# Mutating a nanobody against an Aeromonas zonular occludens toxin domain-containing protein

The target is a zonular occludens toxin domain-containing protein from Aeromonas.

Target sequence: MITLITGTPGSGKTLRCVEMLADLRNSDDPKTRSRLIFSNIIDLAPEIGAVAEFDPLRWMDLPEGSLIVVDEFQDFWPSRPSGSKRPESVAALNTHRHRGIDFVLLTQHPGLVDQDIRALVGRHLHAYRPRAQEHSVWYEWSYCETACQPKLKPIPEKKSSTKIFLLCINPQ

Starting nanobody, numbered sequentially along the chain: EVQLVESGGGLVQAGGSLRLSCAASGSTVKDKVVGWYRQAPGKQRVVVASINVVDEPKYSNSVKGRFTISRDNAKNTVYLQMNSLKPEDTAVYYCWLMDENPRNYWGQGTQVTVSS

Backbone model:
């Protein structure tokens, strides 16, 4: 699974990511609970037990079954010119599911990142934090939604998205 | 307190073999995730091999087929058998353990130098 988390600074992207990792560490399955997590997020809570010693561009060299977390991932996989050769790190992504390797990729906006990676996104979470609010509004899609907003006027409040409220983003 | 002490490093010619050992204290190696990292000169430390909590070994692509990780729970020791060594394998090798909390621990490292 490739999960994309988008939102502006202070929108709660990192907090949402930490919550997902904490849920993994609290799983009833010993193999899931002890999963290797490689992350470039600085200052993750020690209870996550992530390892920072890796190169995102060499993710295919990591052990099978690993979870790979890359913040500011546009720094590693920016948008490419039309017709350019795919880097090895992008080309290898077609095999990630076979290797049992999952990704959590964080950036401000999908437009900043490689188009072949956007095509492989299986879950997109987007955070919007309204001014004067202590929480964020979340959208979710089963694909990369480049507009970062619902495209249809929904009769229900959410179509292919799920809103998740994150409370206490700012310490009070 | 968890301590990991590596041994078995040294100088070896390309094509040769070495066996690294890691003696653990303050934690068992049983039911933990254990492994080896290495750091080549001027490069970041990277994973080489691991054994998960259900005894499945995993390897980086660069060492698969040449290196074998194992553990001896009775001796509380982790091993790395390194065969068909290449100059590119020259690095400081670190033993690693992740406990159930989960906390990550590294040893002090042992130097492996592979001459051409």
């Amino acid at each position: 699974m490739i999960t994309l988390i988008t939102g502006t600074p202070g929108s709660g992207k990192t907090l949402r990511c930490v919550e997902m990792l904490a849920d993994l560490r609290n799983s009833d399955d010993p193999k899931t609970r002890s999963r290797l997590i490689f992350s470039n997020i600085i200052d993750l809570a020690p209870e996550i037990g992530a390892v920072a010693e890796f190169d995102p561009l060499r993710w295919m060299d990591l052990p099978e079954g690993s979870l790979i977390v890359v913040d500011e991932f546009q720094d590693f996989w920016p948008s490419r010119p039309s017709g350019s050769k795919r880097p090895e790190s992008v080309a290898a992504l077609n095999t990630h599911r076979h290797r049992g390797i999952d990704f959590v990729l964080l950036t401000q906006h999908p437009g900043l990142v490689d188009q072949d990676i956007r095509a492989l996104v299986g879950r997109h979470l987007h955070a919007y934090r309204p001014r004067a609010q202590e929480h964020s509004v979340w959208y979710e899609w089963s694909y990369c939604e480049t507009a970062c907003q619902p495209k249809l006027k929904p009769i229900p409040e959410k179509k292919s998205s799920t809103k998740i409220f994150l409370l206490c983003i700012n310490p009070q | 307190e968890v301590q990991l002490v590596e041994s078995g490093g040294g100088l070896v010619q390309a094509g040769g073999s070495l066996r690294l050992s890691c003696a653990a204290s303050g934690s068992t190696v049983k039911d933990k995730v254990v492994g080896w990292y290495r750091q080549a000169p001027g490069k970041q430390r990277v994973v080489v091999a691991s054994i998960n909590v259900v005894d499945e070994p995993k390897y980086s692509n660069s060492v698969k087929g040449r290196f074998t990780i194992s553990r001896d729970n009775a001796k509380n020791t982790v091993y790395l058998q390194m065969n068909s060594l290449k100059p590119e394998d020259t690095a400081v090798y670190y033993c690693w353990l992740m406990d159930e909390n989960p906390r990550n621990y590294w040893g002090q490292g042992t130097q492996v130098t592979v001459s051409s």

All structures and binding outcomes here are computer predictions, not measurements.

## Asn104→Gln

All told, the Asn104→Gln mutant is predicted to bind more strongly than the starting nanobody, and it becomes the current lead. In CDR3, Asn104 hydrogen-bonds to the backbone of the target's loop residues Gly49 and Ala50. Glutamine carries the same amide on a longer stem and keeps only the bond to Ala50.

Nearby, the binder's Met98 gains packing against Gly49, while its Pro102 loses contact with the target's Arg25. The longer side chain may let CDR3 settle more comfortably, though the contacts alone do not explain the gain.

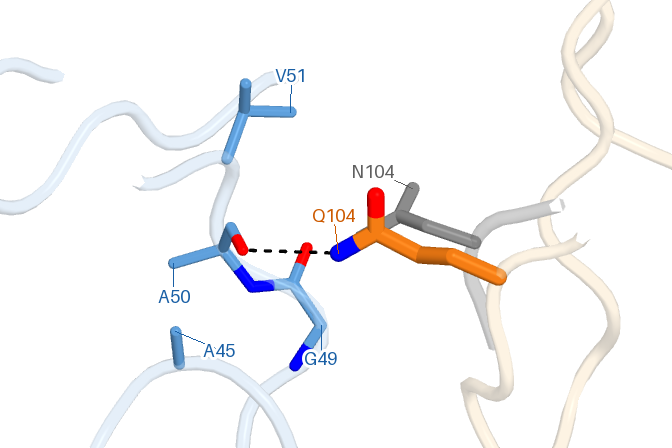
Asn104→Gln beside the target's Gly49, Ala50 and Val51, with the old side chain in gray, the new one in orange and target residues in blue. Throughout, dashed lines are the polar contacts of just the one model drawn; the discussion ignores those that don't recur across predictions.

## Val33→Ala

Applied to the current lead, Val33→Ala is predicted to disfavor binding strongly. The binder's Val33, in CDR1, packs against Ser34 in a target helix. With alanine there, no reliable bound arrangement emerges. Valine's branched side chain probably fills space that a lone methyl group cannot, and it may also support the surrounding binder loops.

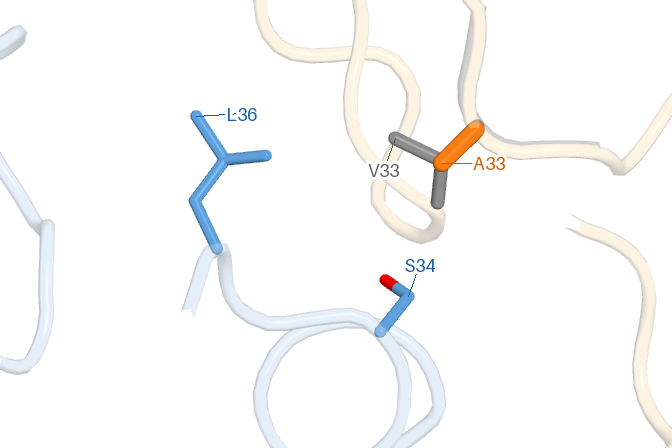
Val33→Ala laid onto the earlier design's pose, with the target's Ser34 and Leu36.

## Trp96→Ile

With Trp96→Ile, predicted engagement of the target falls far below that of the current lead. Trp96, at the base of CDR3, rests against the target's Leu36, and the isoleucine mutant cannot be placed on the target with confidence. Both side chains are hydrophobic, so the likely requirement is the size and flat shape of the indole ring.

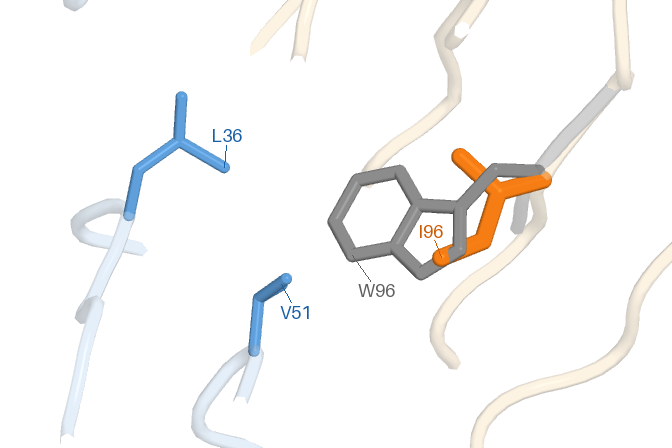
Trp96→Ile laid onto the earlier design's pose, with the target's Leu36 and Val51.

## Met98→Thr

Against the target, Met98→Thr makes for a much worse predicted binder. In the current lead, this CDR3 methionine lies against the target's Arg25 and Gly49. The threonine mutant has no dependable docking position. Methionine is long, flexible and uncharged, and a short, branched, polar replacement probably cannot fill the same space.

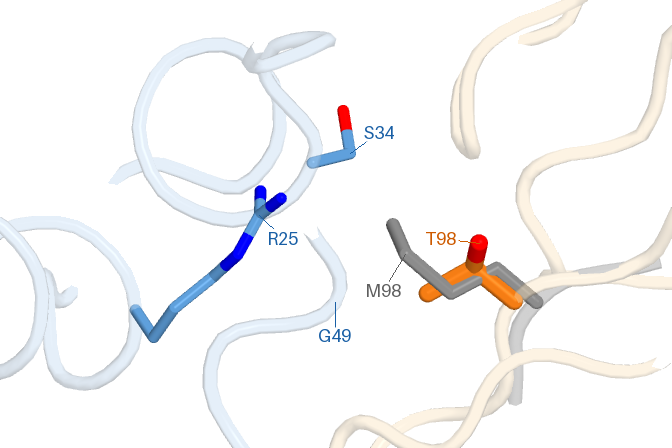
Met98→Thr with the target's Arg25, Ser34 and Gly49.

## Pro102→Tyr

Overall, the Pro102→Tyr mutant is expected to bind more strongly, and it takes over as the current lead, keeping Gln104. Pro102 in CDR3 packs against the target's Ile48 and Gly49. Tyrosine reaches instead to the target's Arg25 and Arg33, packing against both and hydrogen-bonding to their backbone.

Proline has no hydrogen-bond donor. The gain plausibly comes from a side chain that can make polar contacts here without bringing positive charge to the arginines.

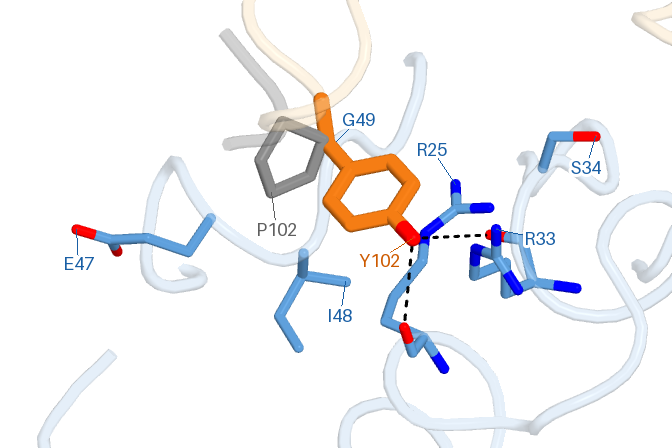
Pro102→Tyr among the target's Arg25, Arg33, Ile48 and Gly49.

## Lys58→Ala

In the current lead, Lys58→Ala is predicted to be neutral for binding, and it is not carried forward. Lys58, in CDR2, lies against the target's Glu64, whereas alanine only grazes Pro63 and Glu64. A lysine next to a glutamate can look important, but this contact apparently contributes little.

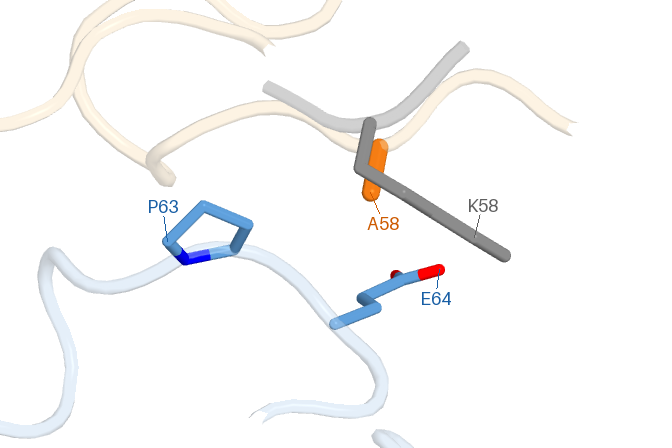
Lys58→Ala beside the target's Pro63 and Glu64.

## Val54→Tyr

Val54→Tyr leaves modelled target engagement greatly reduced relative to the current lead. The binder's Val54, in CDR2, packs against the target's Lys31. Tyrosine keeps that contact and adds Pro30, while the binder's Tyr102 picks up the target's Glu47.

These added contacts do not account for the loss. The large ring may be awkward to accommodate against the helix, and touching more of the target evidently need not mean fitting it better.

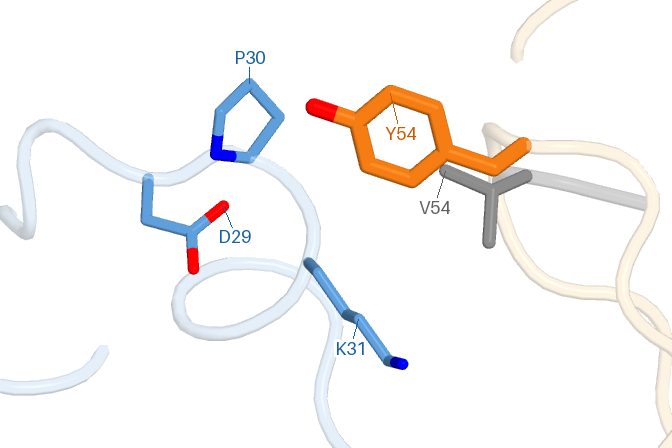
Val54→Tyr near the target's Asp29, Pro30 and Lys31.

## Met98→Arg

Met98→Arg yields a far worse predicted binder than the current lead. Methionine's packing against the target's Gly49 disappears. Arginine hydrogen-bonds to the backbone of the target's Ser34, but it also places a positive charge close to the target's Arg25.

Repulsion probably outweighs the new bond. Taken with the threonine mutant, this suggests that position 98 needs both reach and a nonpolar character.

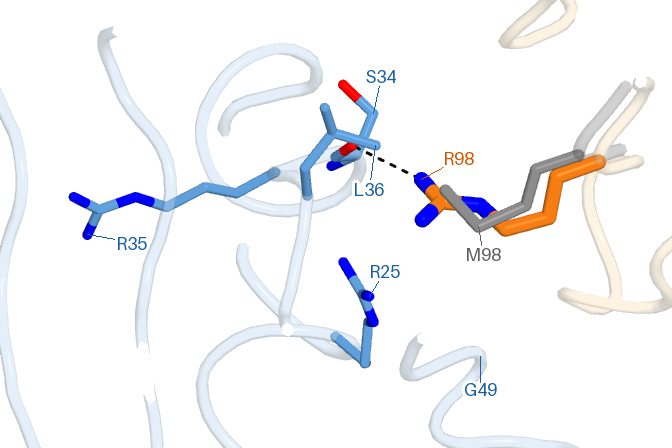
Met98→Arg with the target's Arg25, Ser34, Leu36 and Gly49.

## Tyr102→Lys

On balance, the Tyr102→Lys mutant is predicted to bind much more weakly than the current lead. Lysine packs against the target's Arg25 and Glu47, but gives up tyrosine's packing on Arg33 and its hydrogen bonds to the backbone of both arginines. It forms no salt bridge with Glu47 in return. A positive charge beside Arg25 is a likely liability, as it appears to be at binder position 98.

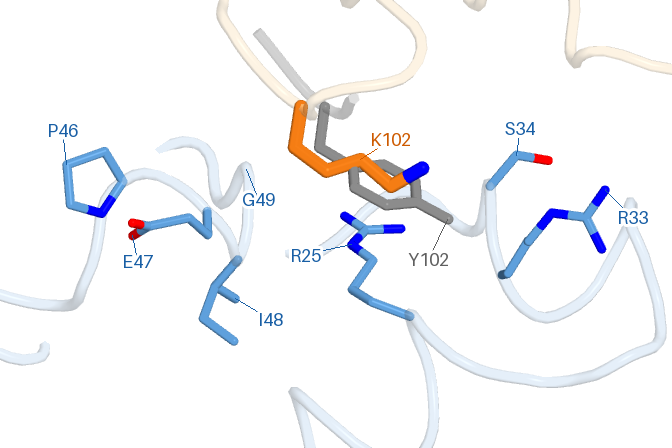
Tyr102→Lys among the target's Arg25, Arg33 and Glu47.

## Glu56→Thr

Introduced into the current lead, Glu56→Thr sharply disfavors binding in the prediction. Glu56, in CDR2, forms a salt bridge with the target's Lys31. Threonine is shorter and uncharged, and the mutant finds no convincing position on the target. That charge pair probably helps anchor CDR2 to the helix.

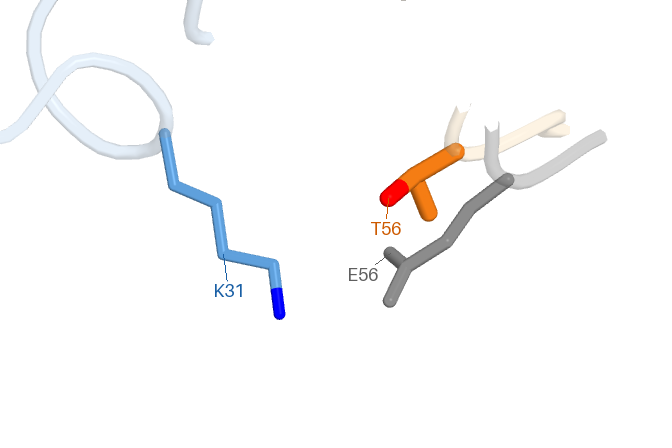
Glu56→Thr with the target's Lys31.

## Tyr102→Asn

For Tyr102→Asn, computed target engagement is comparable to that of the current lead, which keeps its tyrosine. Asparagine gives up the contacts with the target's Arg33 and the hydrogen bond to Arg25. It packs against Arg25 and Glu47 and hydrogen-bonds to the backbone of Glu47.

An aromatic ring therefore seems dispensable. Tyrosine and asparagine are both neutral and both find a backbone partner, which may be what separates them from proline and lysine.

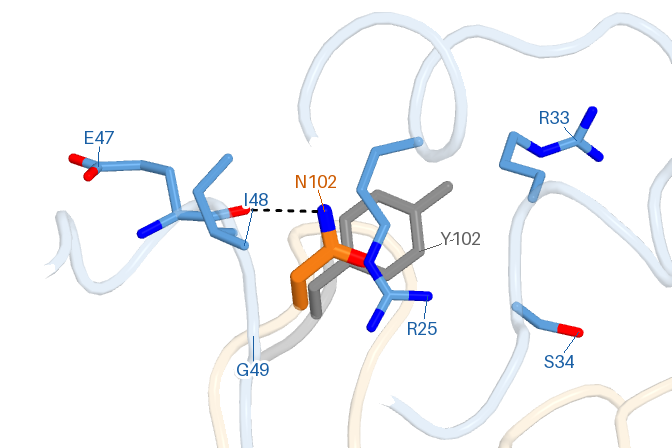
Tyr102→Asn among the target's Arg25, Arg33 and Glu47.

## Glu56→Pro

Against the target, Glu56→Pro is expected to make a worse binder than the current lead. Proline loses the salt bridge to the target's Lys31 and makes no lasting contact of its own. The binder's neighboring Asp55 takes over, packing against Lys31 and pairing with its charge. Meanwhile, the binder's Val53 loses the target's Pro30 and Ser34, and Tyr102 gains Glu47.

The substitute salt bridge may explain why the drop is smaller than with threonine, though it seems to come at the cost of CDR2's packing on the helix.

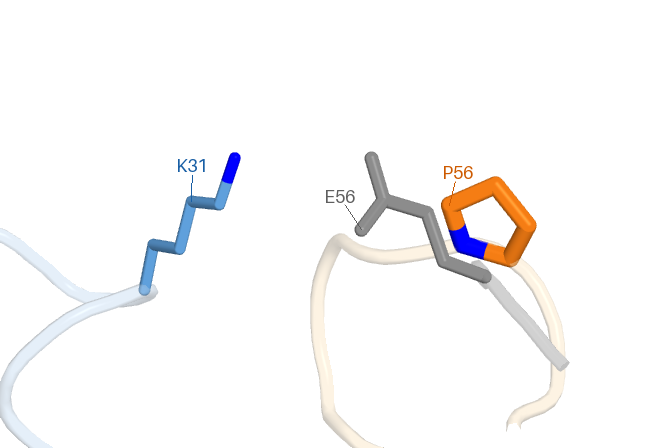
Glu56→Pro with the target's Lys31.

## Asn101→Tyr

All told, the Asn101→Tyr mutant is predicted to bind about as well as the current lead, and it is set aside. Either side chain at this CDR3 position only brushes the target's Glu47. A hydrogen bond appears elsewhere, between the binder's Asn61 and the target's Arg99, without shifting the outcome. Position 101 probably lies too far toward the edge for added bulk to matter.

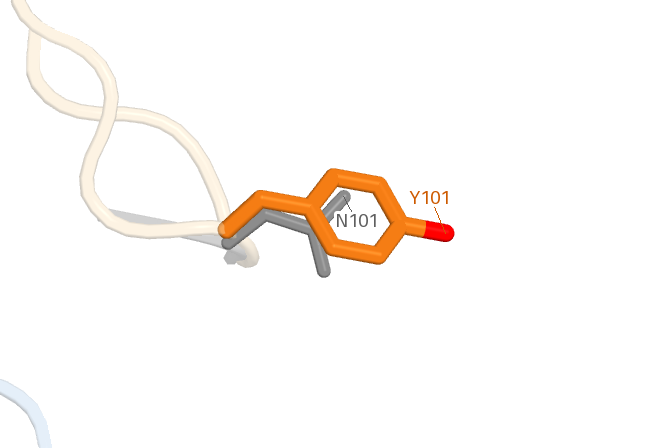
Asn101→Tyr, with no target residue close enough to be drawn.

## Val53→Glu

Applied to the current lead, Val53→Glu is predicted to favor binding, and this mutant becomes the new lead. The binder's Val53, in CDR2, packs against the target's Pro30 and Ser34. Glutamate keeps both contacts, adds packing and a salt bridge with Arg33, and makes a backbone hydrogen bond with Ser34.

Around it, the binder's Ser50 gains the target's Leu36 and Val54 gains Pro30, while Tyr102 loses its hydrogen bond to Arg33. Glutamate likely suits this basic helix because its methylene groups preserve the packing while its carboxylate reaches a complementary charge.

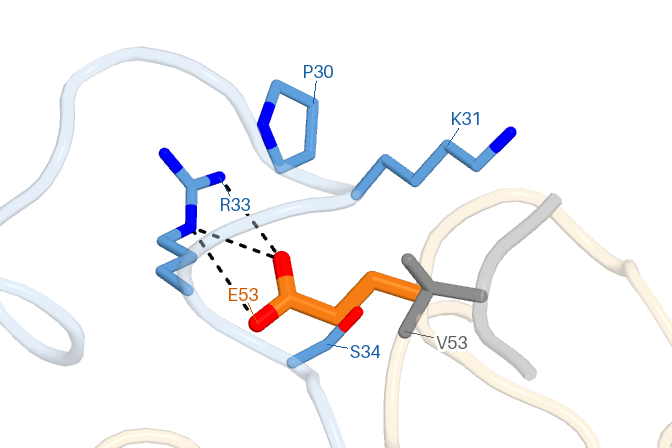
Val53→Glu against the target's Pro30, Lys31, Arg33 and Ser34.

## Lys58→Arg

With Lys58→Arg, predicted engagement stays about level with the current lead, so lysine remains. In this lead, Lys58 makes only glancing contact with the target's Pro63 and Glu64. Arginine packs against Glu64 but also brings its charge near the target's Lys31. The effects may cancel, although the alanine result suggests that this position simply matters little.

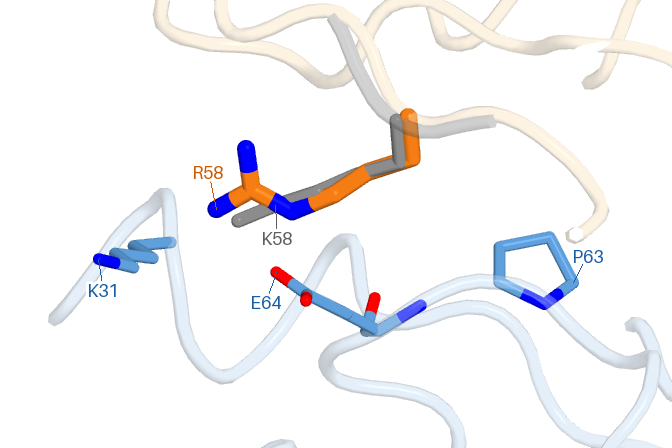
Lys58→Arg with the target's Lys31, Pro63 and Glu64.

## Arg103→Tyr

Arg103→Tyr makes for an essentially unchanged predicted binder, and it is not adopted. Arg103, in CDR3, skims the target's Pro46 and Glu47. Tyrosine packs against both and hydrogen-bonds to Glu47. The closer contact brings no evident gain, perhaps because it only offsets the loss of a loose attraction between arginine and glutamate.

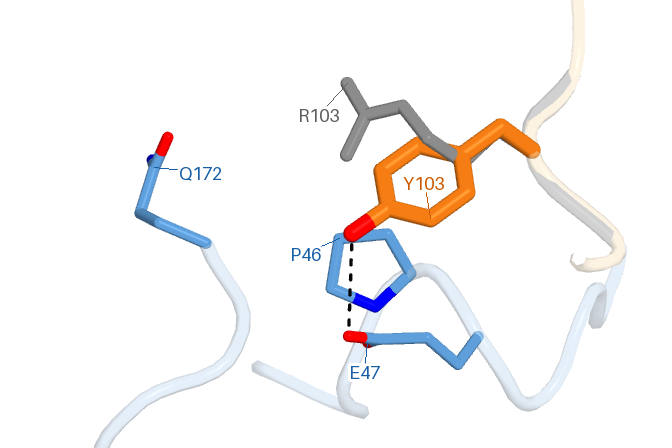
Arg103→Tyr near the target's Pro46, Glu47 and Gln172.

## Asn52→Gln

Overall, the Asn52→Gln mutant is predicted to bind more weakly than the current lead. Asn52, in CDR2, lightly touches the target's Lys31 and Ser34, and glutamine is similarly loose against Ser34, Arg35 and Leu36.

The larger changes occur among its neighbors. The binder's Glu53 loses its packing on Arg33 and its backbone hydrogen bond with Ser34, and Glu56 loses packing on Lys31, which Val54 now contacts. The longer amide probably nudges CDR2 out of position, so even a residue with little direct contact can matter.

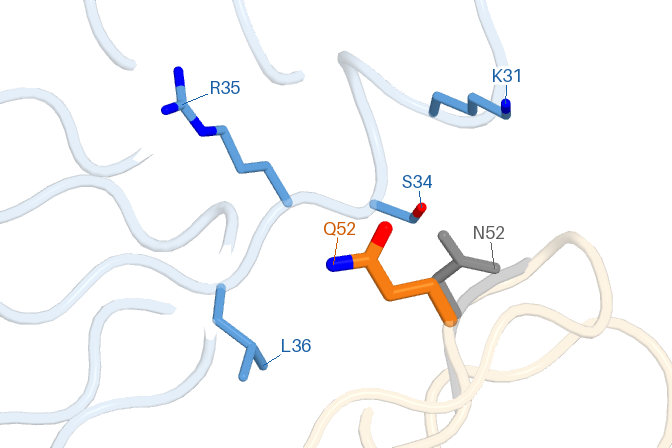
Asn52→Gln with the target's Lys31, Ser34, Arg35 and Leu36.

## The final design

The best design carries Val53→Glu + Pro102→Tyr + Asn104→Gln. It is predicted to bind far better than the starting nanobody, and its interface is modelled with confidence.

Final sequence: EVQLVESGGGLVQAGGSLRLSCAASGSTVKDKVVGWYRQAPGKQRVVVASINEVDEPKYSNSVKGRFTISRDNAKNTVYLQMNSLKPEDTAVYYCWLMDENYRQYWGQGTQVTVSS

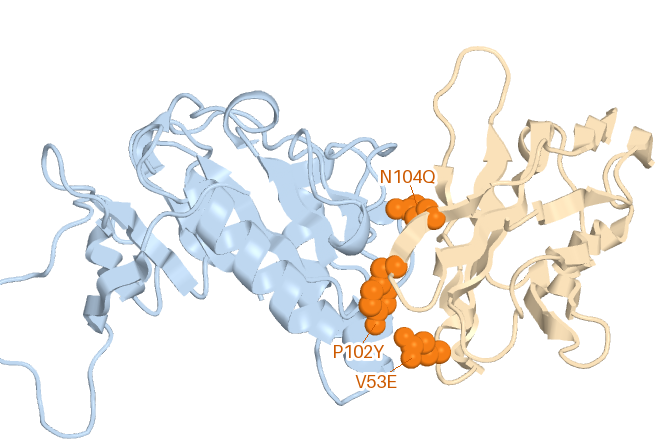
The whole final complex, with the target in pale blue, the binder in pale orange and the side chains that differ from the start as orange spheres.

## What this target wants from a binder

The predictions favor acidic CDR2 side chains facing the target's basic helix: the binder's Glu53 pairs with Arg33, and Glu56 with Lys31. Beside them, the compact Asn52 and Val54 fare better than the larger replacements tried.

They also favor keeping the nonpolar contacts of the binder's Val33 on Ser34, Trp96 on Leu36 and Met98 on Gly49. Position 102 does best with a neutral hydrogen-bonding residue, either tyrosine or asparagine. At position 104, glutamine is preferred to asparagine against the backbone of the target's Ala50.

The binder's framework extends the modelled interface. Tyr37 packs on the target's Val51, Gln44 on Phe54, and Val47 on Phe38 and Pro63, while Asn61 hydrogen-bonds to the backbone of Met60 and Asp61. Arg45 and Lys64 form salt bridges with the target's Glu53 and Glu64, respectively. None of these framework residues is mutated here, so their individual importance is untested.

Binder positions 58, 101 and 103 tolerate the substitutions tried, with no predicted gain. The changes to avoid, according to the predictions, are positive charge at 98 or 102 near the target's Arg25, smaller side chains at 33, 96 or 98, extra bulk at 52 or 54, and loss of the acid at 56.